# Editing a nanobody against the control element Bcll

The target is the restriction-modification system control element Bcll, from Pseudomonadota.

Target sequence: MKEAQSTESIPEIRLRFAQNLRTLRRLKNISQEELAFSAGISRVYLSDVERGNRAVTIDVMGKLAVGLDVDLVVLLDKNPLQHLA

Starting nanobody, numbered sequentially along the chain: EVQLVESGGGLVQPGGSLRLSCAASGFFIIIFGMSWVRQAPGKGLEWVSYITPFGGDTNYADSVKGRFTISRDNSKNTLYLQMNSLRAEDTASYYCARRKGYSPLYDVWGQGTLVTVSS

In silico complex, binder last:
Amino acid sequence: MKEAQSTESIPEIRLRFAQNLRTLRRLKNISQEELAFSAGISRVYLSDVERGNRAVTIDVMGKLAVGLDVDLVVLLDKNPLQHLA
Amino acid sequence: EVQLVESGGGLVQPGGSLRLSCAASGFFIIIFGMSWVRQAPGKGLEWVSYITPFGGDTNYADSVKGRFTISRDNSKNTLYLQMNSLRAEDTASYYCARRKGYSPLYDVWGQGTLVTVSS
């Protein structure tokens, strides 16, 4: 259970990763269950990550990038999908 | 709905050049790893080249390095294979293939385009 916490917002980089992860996963038609399985994490954990509710390690980020078949730098890019209409 | 269609094959003399195209529909080509794979008459499949999603890092089979170039044009949603210095052993049906997400397997294939290198 979480304590009452600070008024700080979700860090920008966490939100960026979460949004890029979810968007790319959906565009590739990969379910949360499929990606979580390939990354060795639970679907519930992945759901938390995609909402920005989990501070993930670099190792977990790497496993997710592998599961999506992209370089991790894509998931950290400010505008990875800028060339899509 | 998801489709790959190759074109550009034909008859060419040894030493000649051809450019193959692979038009994709139903998905954005930039987000998937893509390969060219060929099959010579009566032989098995031989991987030719691969391009990574987004950044576009490329890899080639030793048999084609320095002669073939894989590329893509994301605005046309099309993959290309530029084939230079063609040899008789390059005679084959050439297929483009989309790599399935976390797996090295290909889940979408074109019907192929025939390249014949002959005097």

All structures here, and all verdicts on whether an edit raised, lowered or preserved binding, were computed rather than measured.

## 1. G101->R

Checked in silico, G101->R looked like a major downgrade from the starting design, which remained the reference. The binder's G101, in CDR3, had only grazed the target's I30, G67 and D69. With arginine there, the model could not place the binder reliably. An acidic neighbour might seem inviting for arginine, but the loop may have lacked room for it or needed glycine's flexibility.

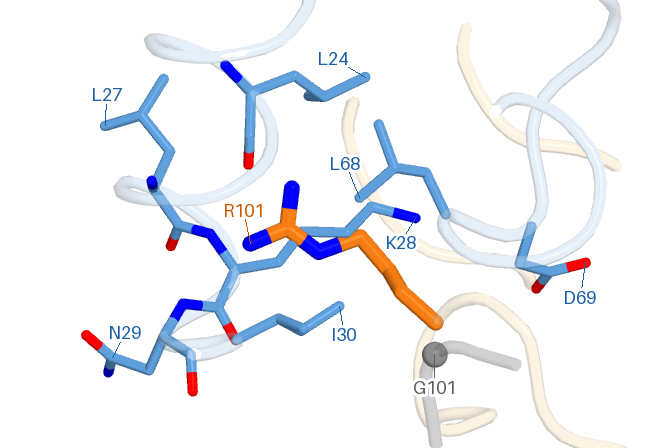
G101->R laid onto the earlier design's pose near target I30, L68 and D69, with the old side chain gray, the new one orange and target residues blue. These views use one predicted model apiece and draw its polar contacts as dashes; the text follows the consensus of the predictions, so the two can differ.

## 2. Y102->A

What Y102->A did to predicted binding was strengthen it, and this variant became the reference. The CDR3 tyrosine had rested against the target's S38 and G67. Alanine sat against V66 and G67 instead, and its backbone formed a hydrogen bond with that of G67. Removing the ring probably let the main chains approach each other.

Elsewhere, the binder's K100 gained a hydrogen bond to the backbone of target N29, while the binder's I31 gave up its packing against L24 and K28.

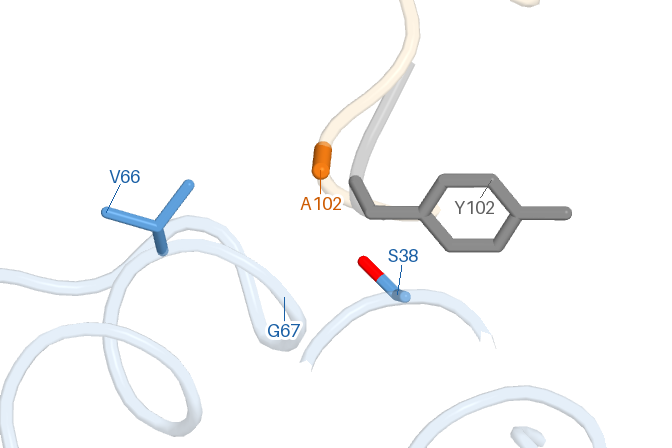
Y102->A beside target S38, V66 and G67.

## 3. F28->Y

With F28->Y on the binder, predicted binding was about level with the reference, so the edit was not kept. Both rings at this CDR1 position leaned on L84, in a loop at the target's C-terminal end. The added hydroxyl found no new partner, which suggests that the ring did the work.

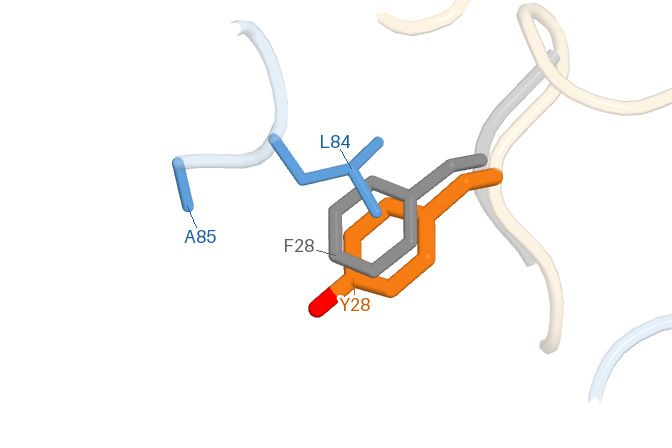
F28->Y beside target L84 and A85.

## 4. R99->E/A102->Y

The R99->E/A102->Y variant was predicted to lose much of its affinity and was discarded. In the reference's CDR3, R99 formed a salt bridge with the target's D69, and A102 held the backbone bond to G67. The variant had no trustworthy binding geometry. Because the starting design had accommodated Y102, the likelier culprit was the glutamate, which would repel D69, though it was never tested alone.

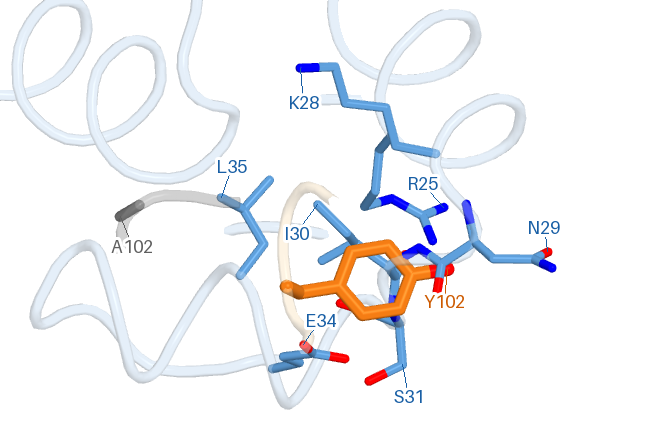
A102->Y laid onto the earlier design's pose, with target K28, N29, I30 and E34.

## 5. I31->F

After I31->F, the binder was predicted to bind far more loosely, and the reference stood. Its CDR1 isoleucine had nestled against L27 on a target helix and made a backbone hydrogen bond to K28. With phenylalanine, the modelled complex became uncertain. Both residues are hydrophobic, so the trouble may have been the ring's size and shape.

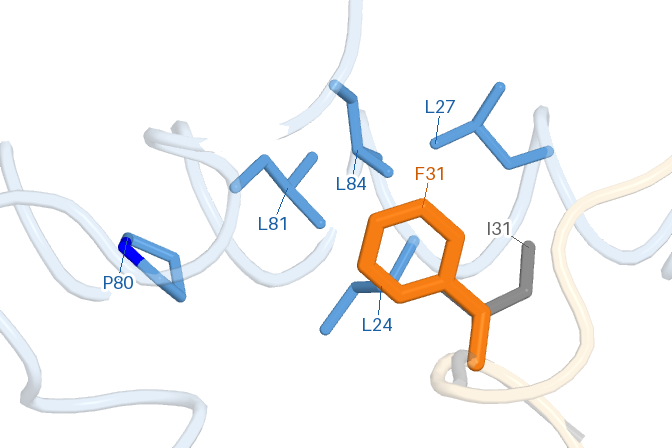
I31->F laid onto the earlier design's pose, among target L24, L27, L81 and L84.

## 6. R99->A/A102->Q

Checked computationally, R99->A/A102->Q looked like a steep downgrade and was dropped. Alanine could not replace the binder arginine's salt bridge to target D69, and glutamine added bulk where A102 had fitted against V66 and G67. No dependable placement emerged. This was consistent with a need for R99, but either edit could have contributed.

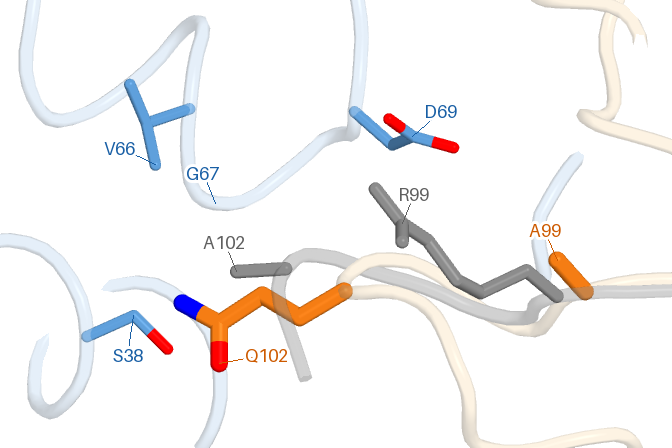
R99->A/A102->Q beside target S38, V66, G67 and D69.

## 7. F32->S

The predicted effect of F32->S was to weaken binding severely, leaving the reference unchanged. The binder's F32, in CDR1, had lain against the target's K28. Lysine's long hydrocarbon stem makes a good surface for an aromatic ring, and a small, polar serine could cover little of it. That may be why the model no longer settled on a clear way to bind.

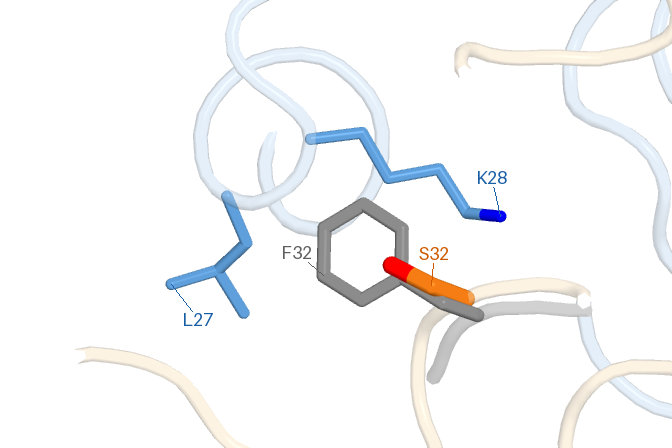
F32->S beside target L27 and K28.

## 8. I31->P

I31->P on the binder sent predicted binding far below the reference, and it was rejected. The isoleucine's contacts with target L27 and K28 gave way to a complex too uncertain to interpret. Proline restricts the backbone and has no amide hydrogen to donate. Together with the phenylalanine result, this suggested that the position depended on isoleucine's particular fit.

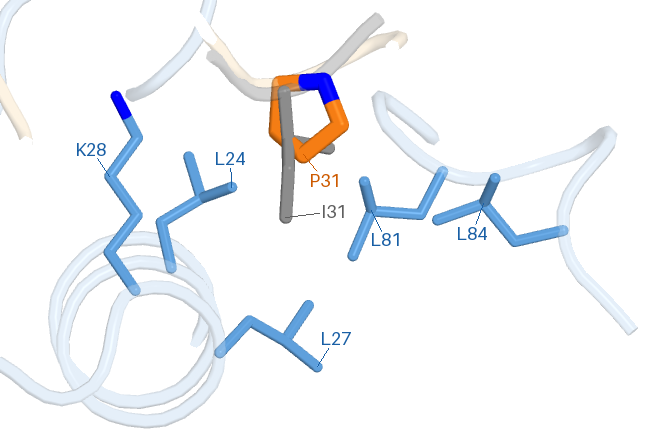
I31->P laid onto the earlier design's pose, near target L24, L27 and K28.

## 9. A102->G/S103->R

The A102->G/S103->R variant was predicted to gain a great deal of affinity, and it became the reference. In CDR3, glycine kept the backbone bond with target G67 while giving up alanine's packing against V66 and G67. The binder's S103 had made no consistent contact, and R103 only brushed the target's S38. The binder's K100 also lost its bond to target N29.

These contacts did not explain so large a gain. A more favourable loop shape was one possibility, but neither edit could be credited separately.

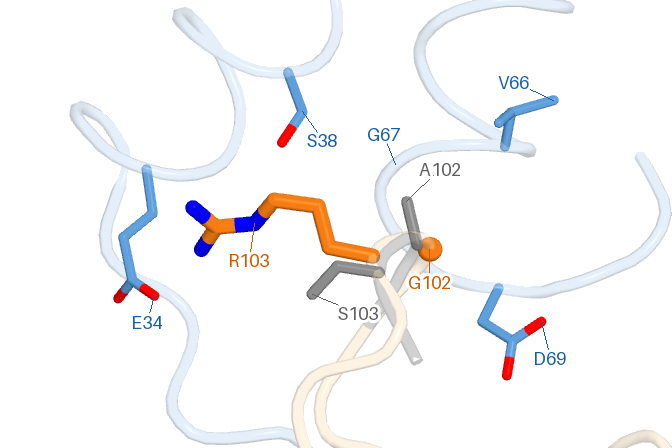
A102->G/S103->R near target E34, S38, V66 and G67.

## 10. I30->F/P53->R

After I30->F/P53->R, the binder was expected to hold on far more weakly, so neither edit was kept. The binder's I30, in CDR1, had made only glancing contact with target L84, while P53 in CDR2 had sat against D69 and V70. The variant could not be positioned with any certainty. Losing the compact, rigid proline may have disturbed CDR2, although the added CDR1 ring could also have been responsible.

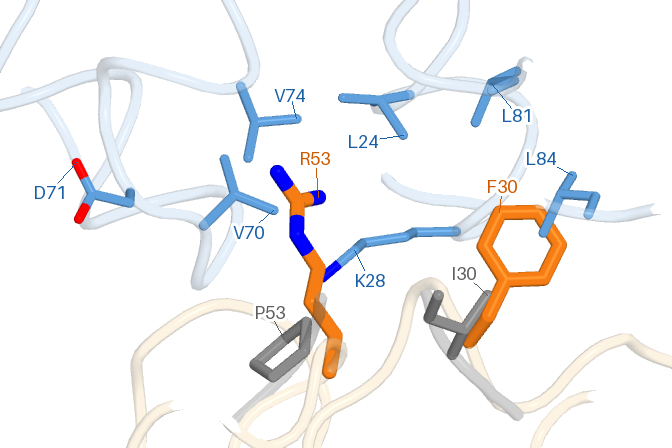
I30->F/P53->R laid onto the earlier design's pose, near target V70, D71, V74 and L84.

## 11. K100->H

Tested in silico, K100->H looked like a large downgrade and was set aside. The CDR3 lysine had run along the target's I30 and formed a salt bridge with E34. Histidine, shorter and mostly uncharged, merely skimmed I30, E34, G67 and D69.

The binder's Y50 also lost a hydrogen bond to target D69, P53 lost its contact with D69, and G102 lost its backbone bond to G67. The binder's I31 regained packing against K28, but the wider losses suggested that lysine had helped seat the whole interface.

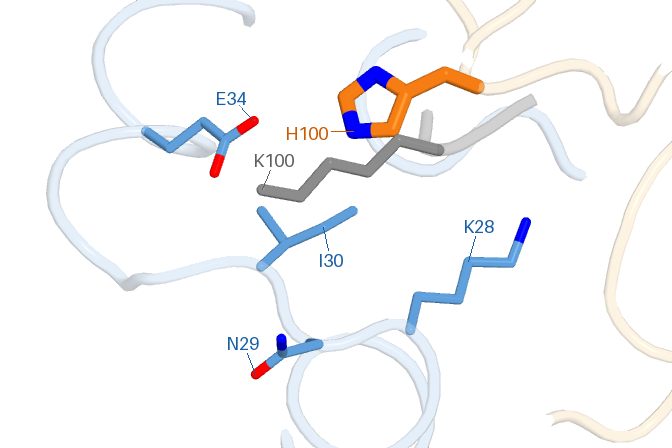
K100->H beside target K28, N29, I30 and E34.

## 12. F28->Y

What F28->Y did to predicted binding, now alongside G102 and R103, was leave it essentially as it was. Tyrosine again took over the CDR1 phenylalanine's contact with target L84. The hydroxyl appeared to be tolerated without adding anything, and the reference kept F28.

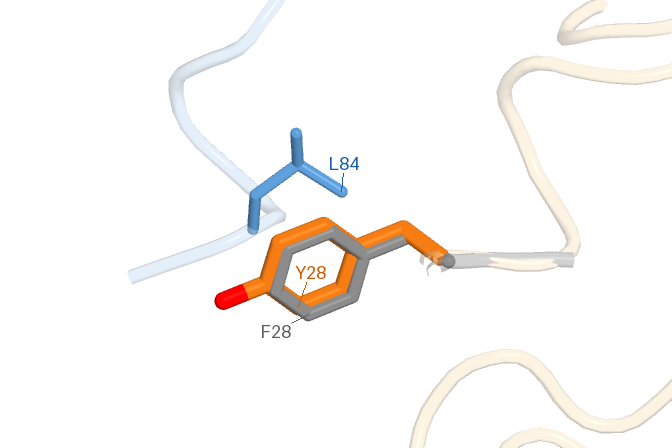
F28->Y beside target L84.

## 13. F28->I

With F28->I on the binder, predicted binding was down against the reference, and the edit was not adopted. Isoleucine still touched target L84, and the binder's K100 even recovered its hydrogen bond to the N29 backbone, so the contacts alone did not account for the drop. Since tyrosine had been an equal substitute, a broad ring may cover L84 better than a smaller, branched side chain.

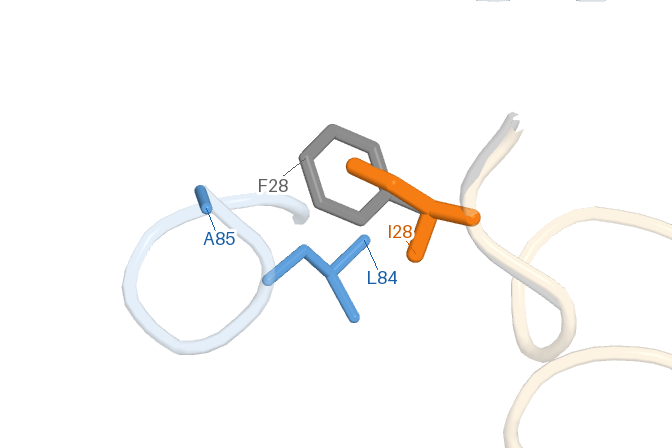
F28->I beside target L84 and A85.

## 14. P53->F

The P53->F variant was predicted to suffer a heavy loss of affinity and went no further. Proline had tucked against the target's D69 and V70, whereas phenylalanine left the binder without a convincing placement. This time the CDR2 edit came alone. As with the earlier arginine, a large side chain may have crowded the site or removed a backbone constraint that the loop needed.

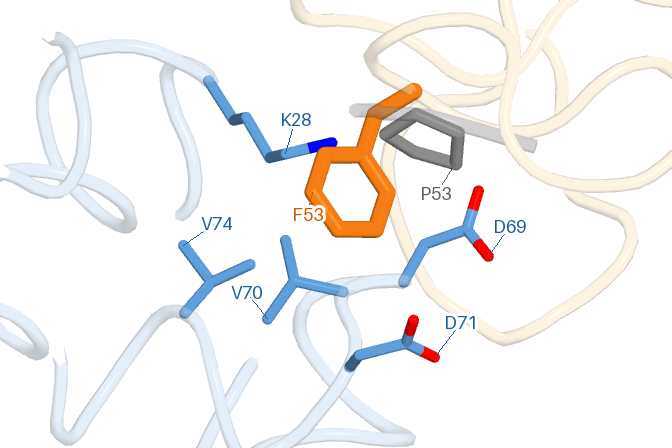
P53->F near target D69, V70, D71 and V74.

## 15. F54->I

After F54->I, the modelled binder bound much more loosely, and the reference kept its phenylalanine. That CDR2 ring had reached the target's L24, V70, V74 and L81, a hydrophobic patch assembled from helices and loops. Isoleucine retained only V74. Being hydrophobic was apparently not enough, and the side chain also needed the breadth to span the patch.

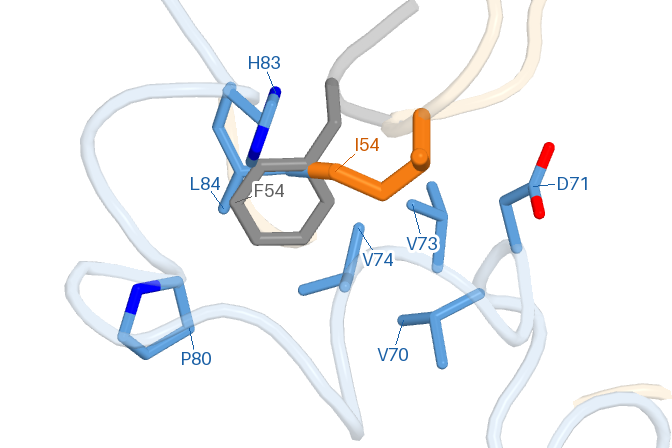
F54->I near target V70, V74, P80 and L84.

## 16. K100->E

Checked by computation, K100->E looked like a severe downgrade and was not carried forward. Where the binder's lysine had met target I30 and paired with E34, glutamate made no lasting contact. The binder's Y50 lost its bond to D69, although I31 picked up packing against K28. Repulsion from E34 was plausible, but histidine had also fared badly, so the shared problem was probably the loss of a long, positive side chain.

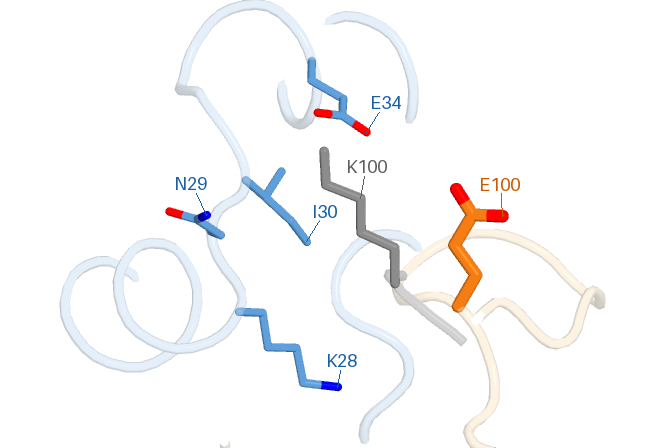
K100->E beside target K28, N29, I30 and E34.

## 17. G102->Y

What G102->Y did to predicted binding was weaken it, so glycine stayed. The restored CDR3 tyrosine pressed against target S38, V66 and G67, but the backbone hydrogen bond to G67 disappeared. This mirrored the earlier move from tyrosine to alanine. Close approach of the main chain seemed to be worth more here than extra side-chain contact.

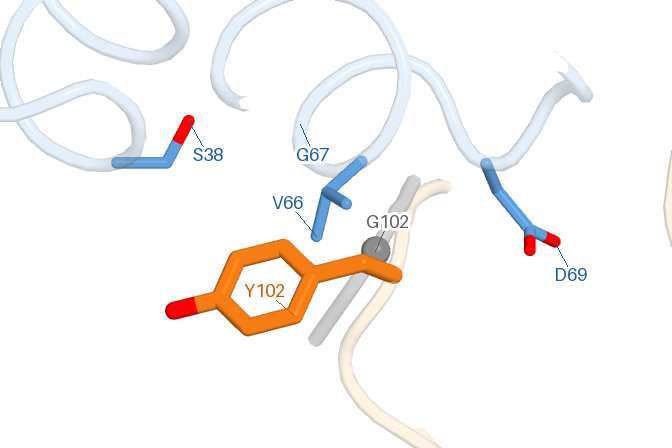
G102->Y beside target S38, V66, G67 and D69.

## 18. G33->R

G33->R on the binder put predicted binding above the reference, and the edit was kept. The CDR1 glycine had scarcely reached target D69. Arginine lay against it and formed a salt bridge, joining the binder's R99 at the same aspartate. The binder's K100 regained its bond to the N29 backbone, while Y50 lost its hydrogen bond to D69 and P53 its packing there. The new charge pairing probably outweighed those losses.

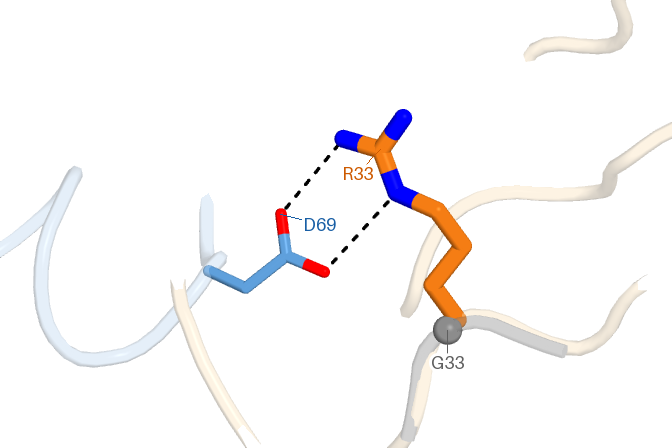
G33->R beside target D69.

## The final design and what this target wants

The best design carried G33->R/Y102->G/S103->R relative to the start. It was predicted to bind far better, with a confidently modelled interface.

Final sequence: EVQLVESGGGLVQPGGSLRLSCAASGFFIIIFRMSWVRQAPGKGLEWVSYITPFGGDTNYADSVKGRFTISRDNSKNTLYLQMNSLRAEDTASYYCARRKGGRPLYDVWGQGTLVTVSS

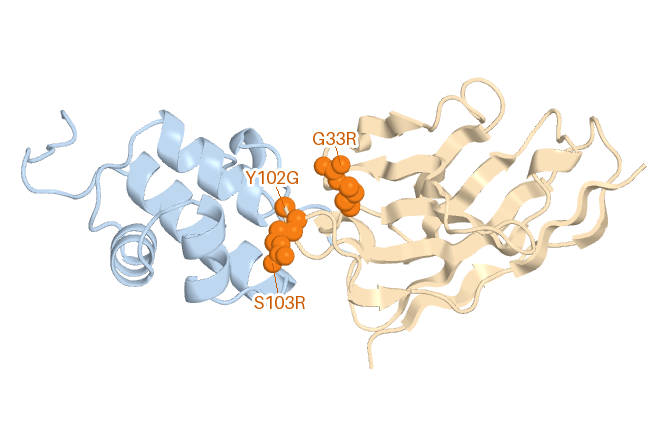
The whole final complex, with the target pale blue, the binder pale orange and side chains that differ from the start shown as orange spheres.

The predictions favour long, positive side chains facing the target's acidic residues. The binder's R33 and R99 pair with D69, while its K100 pairs with E34, lies along target I30 and bonds to the N29 backbone.

They also favour hydrophobic residues of specific shapes. The binder's F54 spans L24, V70, V74 and L81, its F32 covers K28, its I31 fits against L27, and its P53 sits on V70. At binder position 28, either phenylalanine or tyrosine suits the target's L84.

Near the target's G67, the preference is for small residues: glycine at binder position 101, and glycine or alanine at 102 to allow the backbone hydrogen bond. R103 arrived together with G102, and its own contribution remains unknown.

The predictions argue against removing the positive charge at binder position 100, and probably at 99. They also disfavour giving up the rings at 28, 32 or 54, replacing I31 with a ring or a proline, and adding bulk at 53, 101 or 102.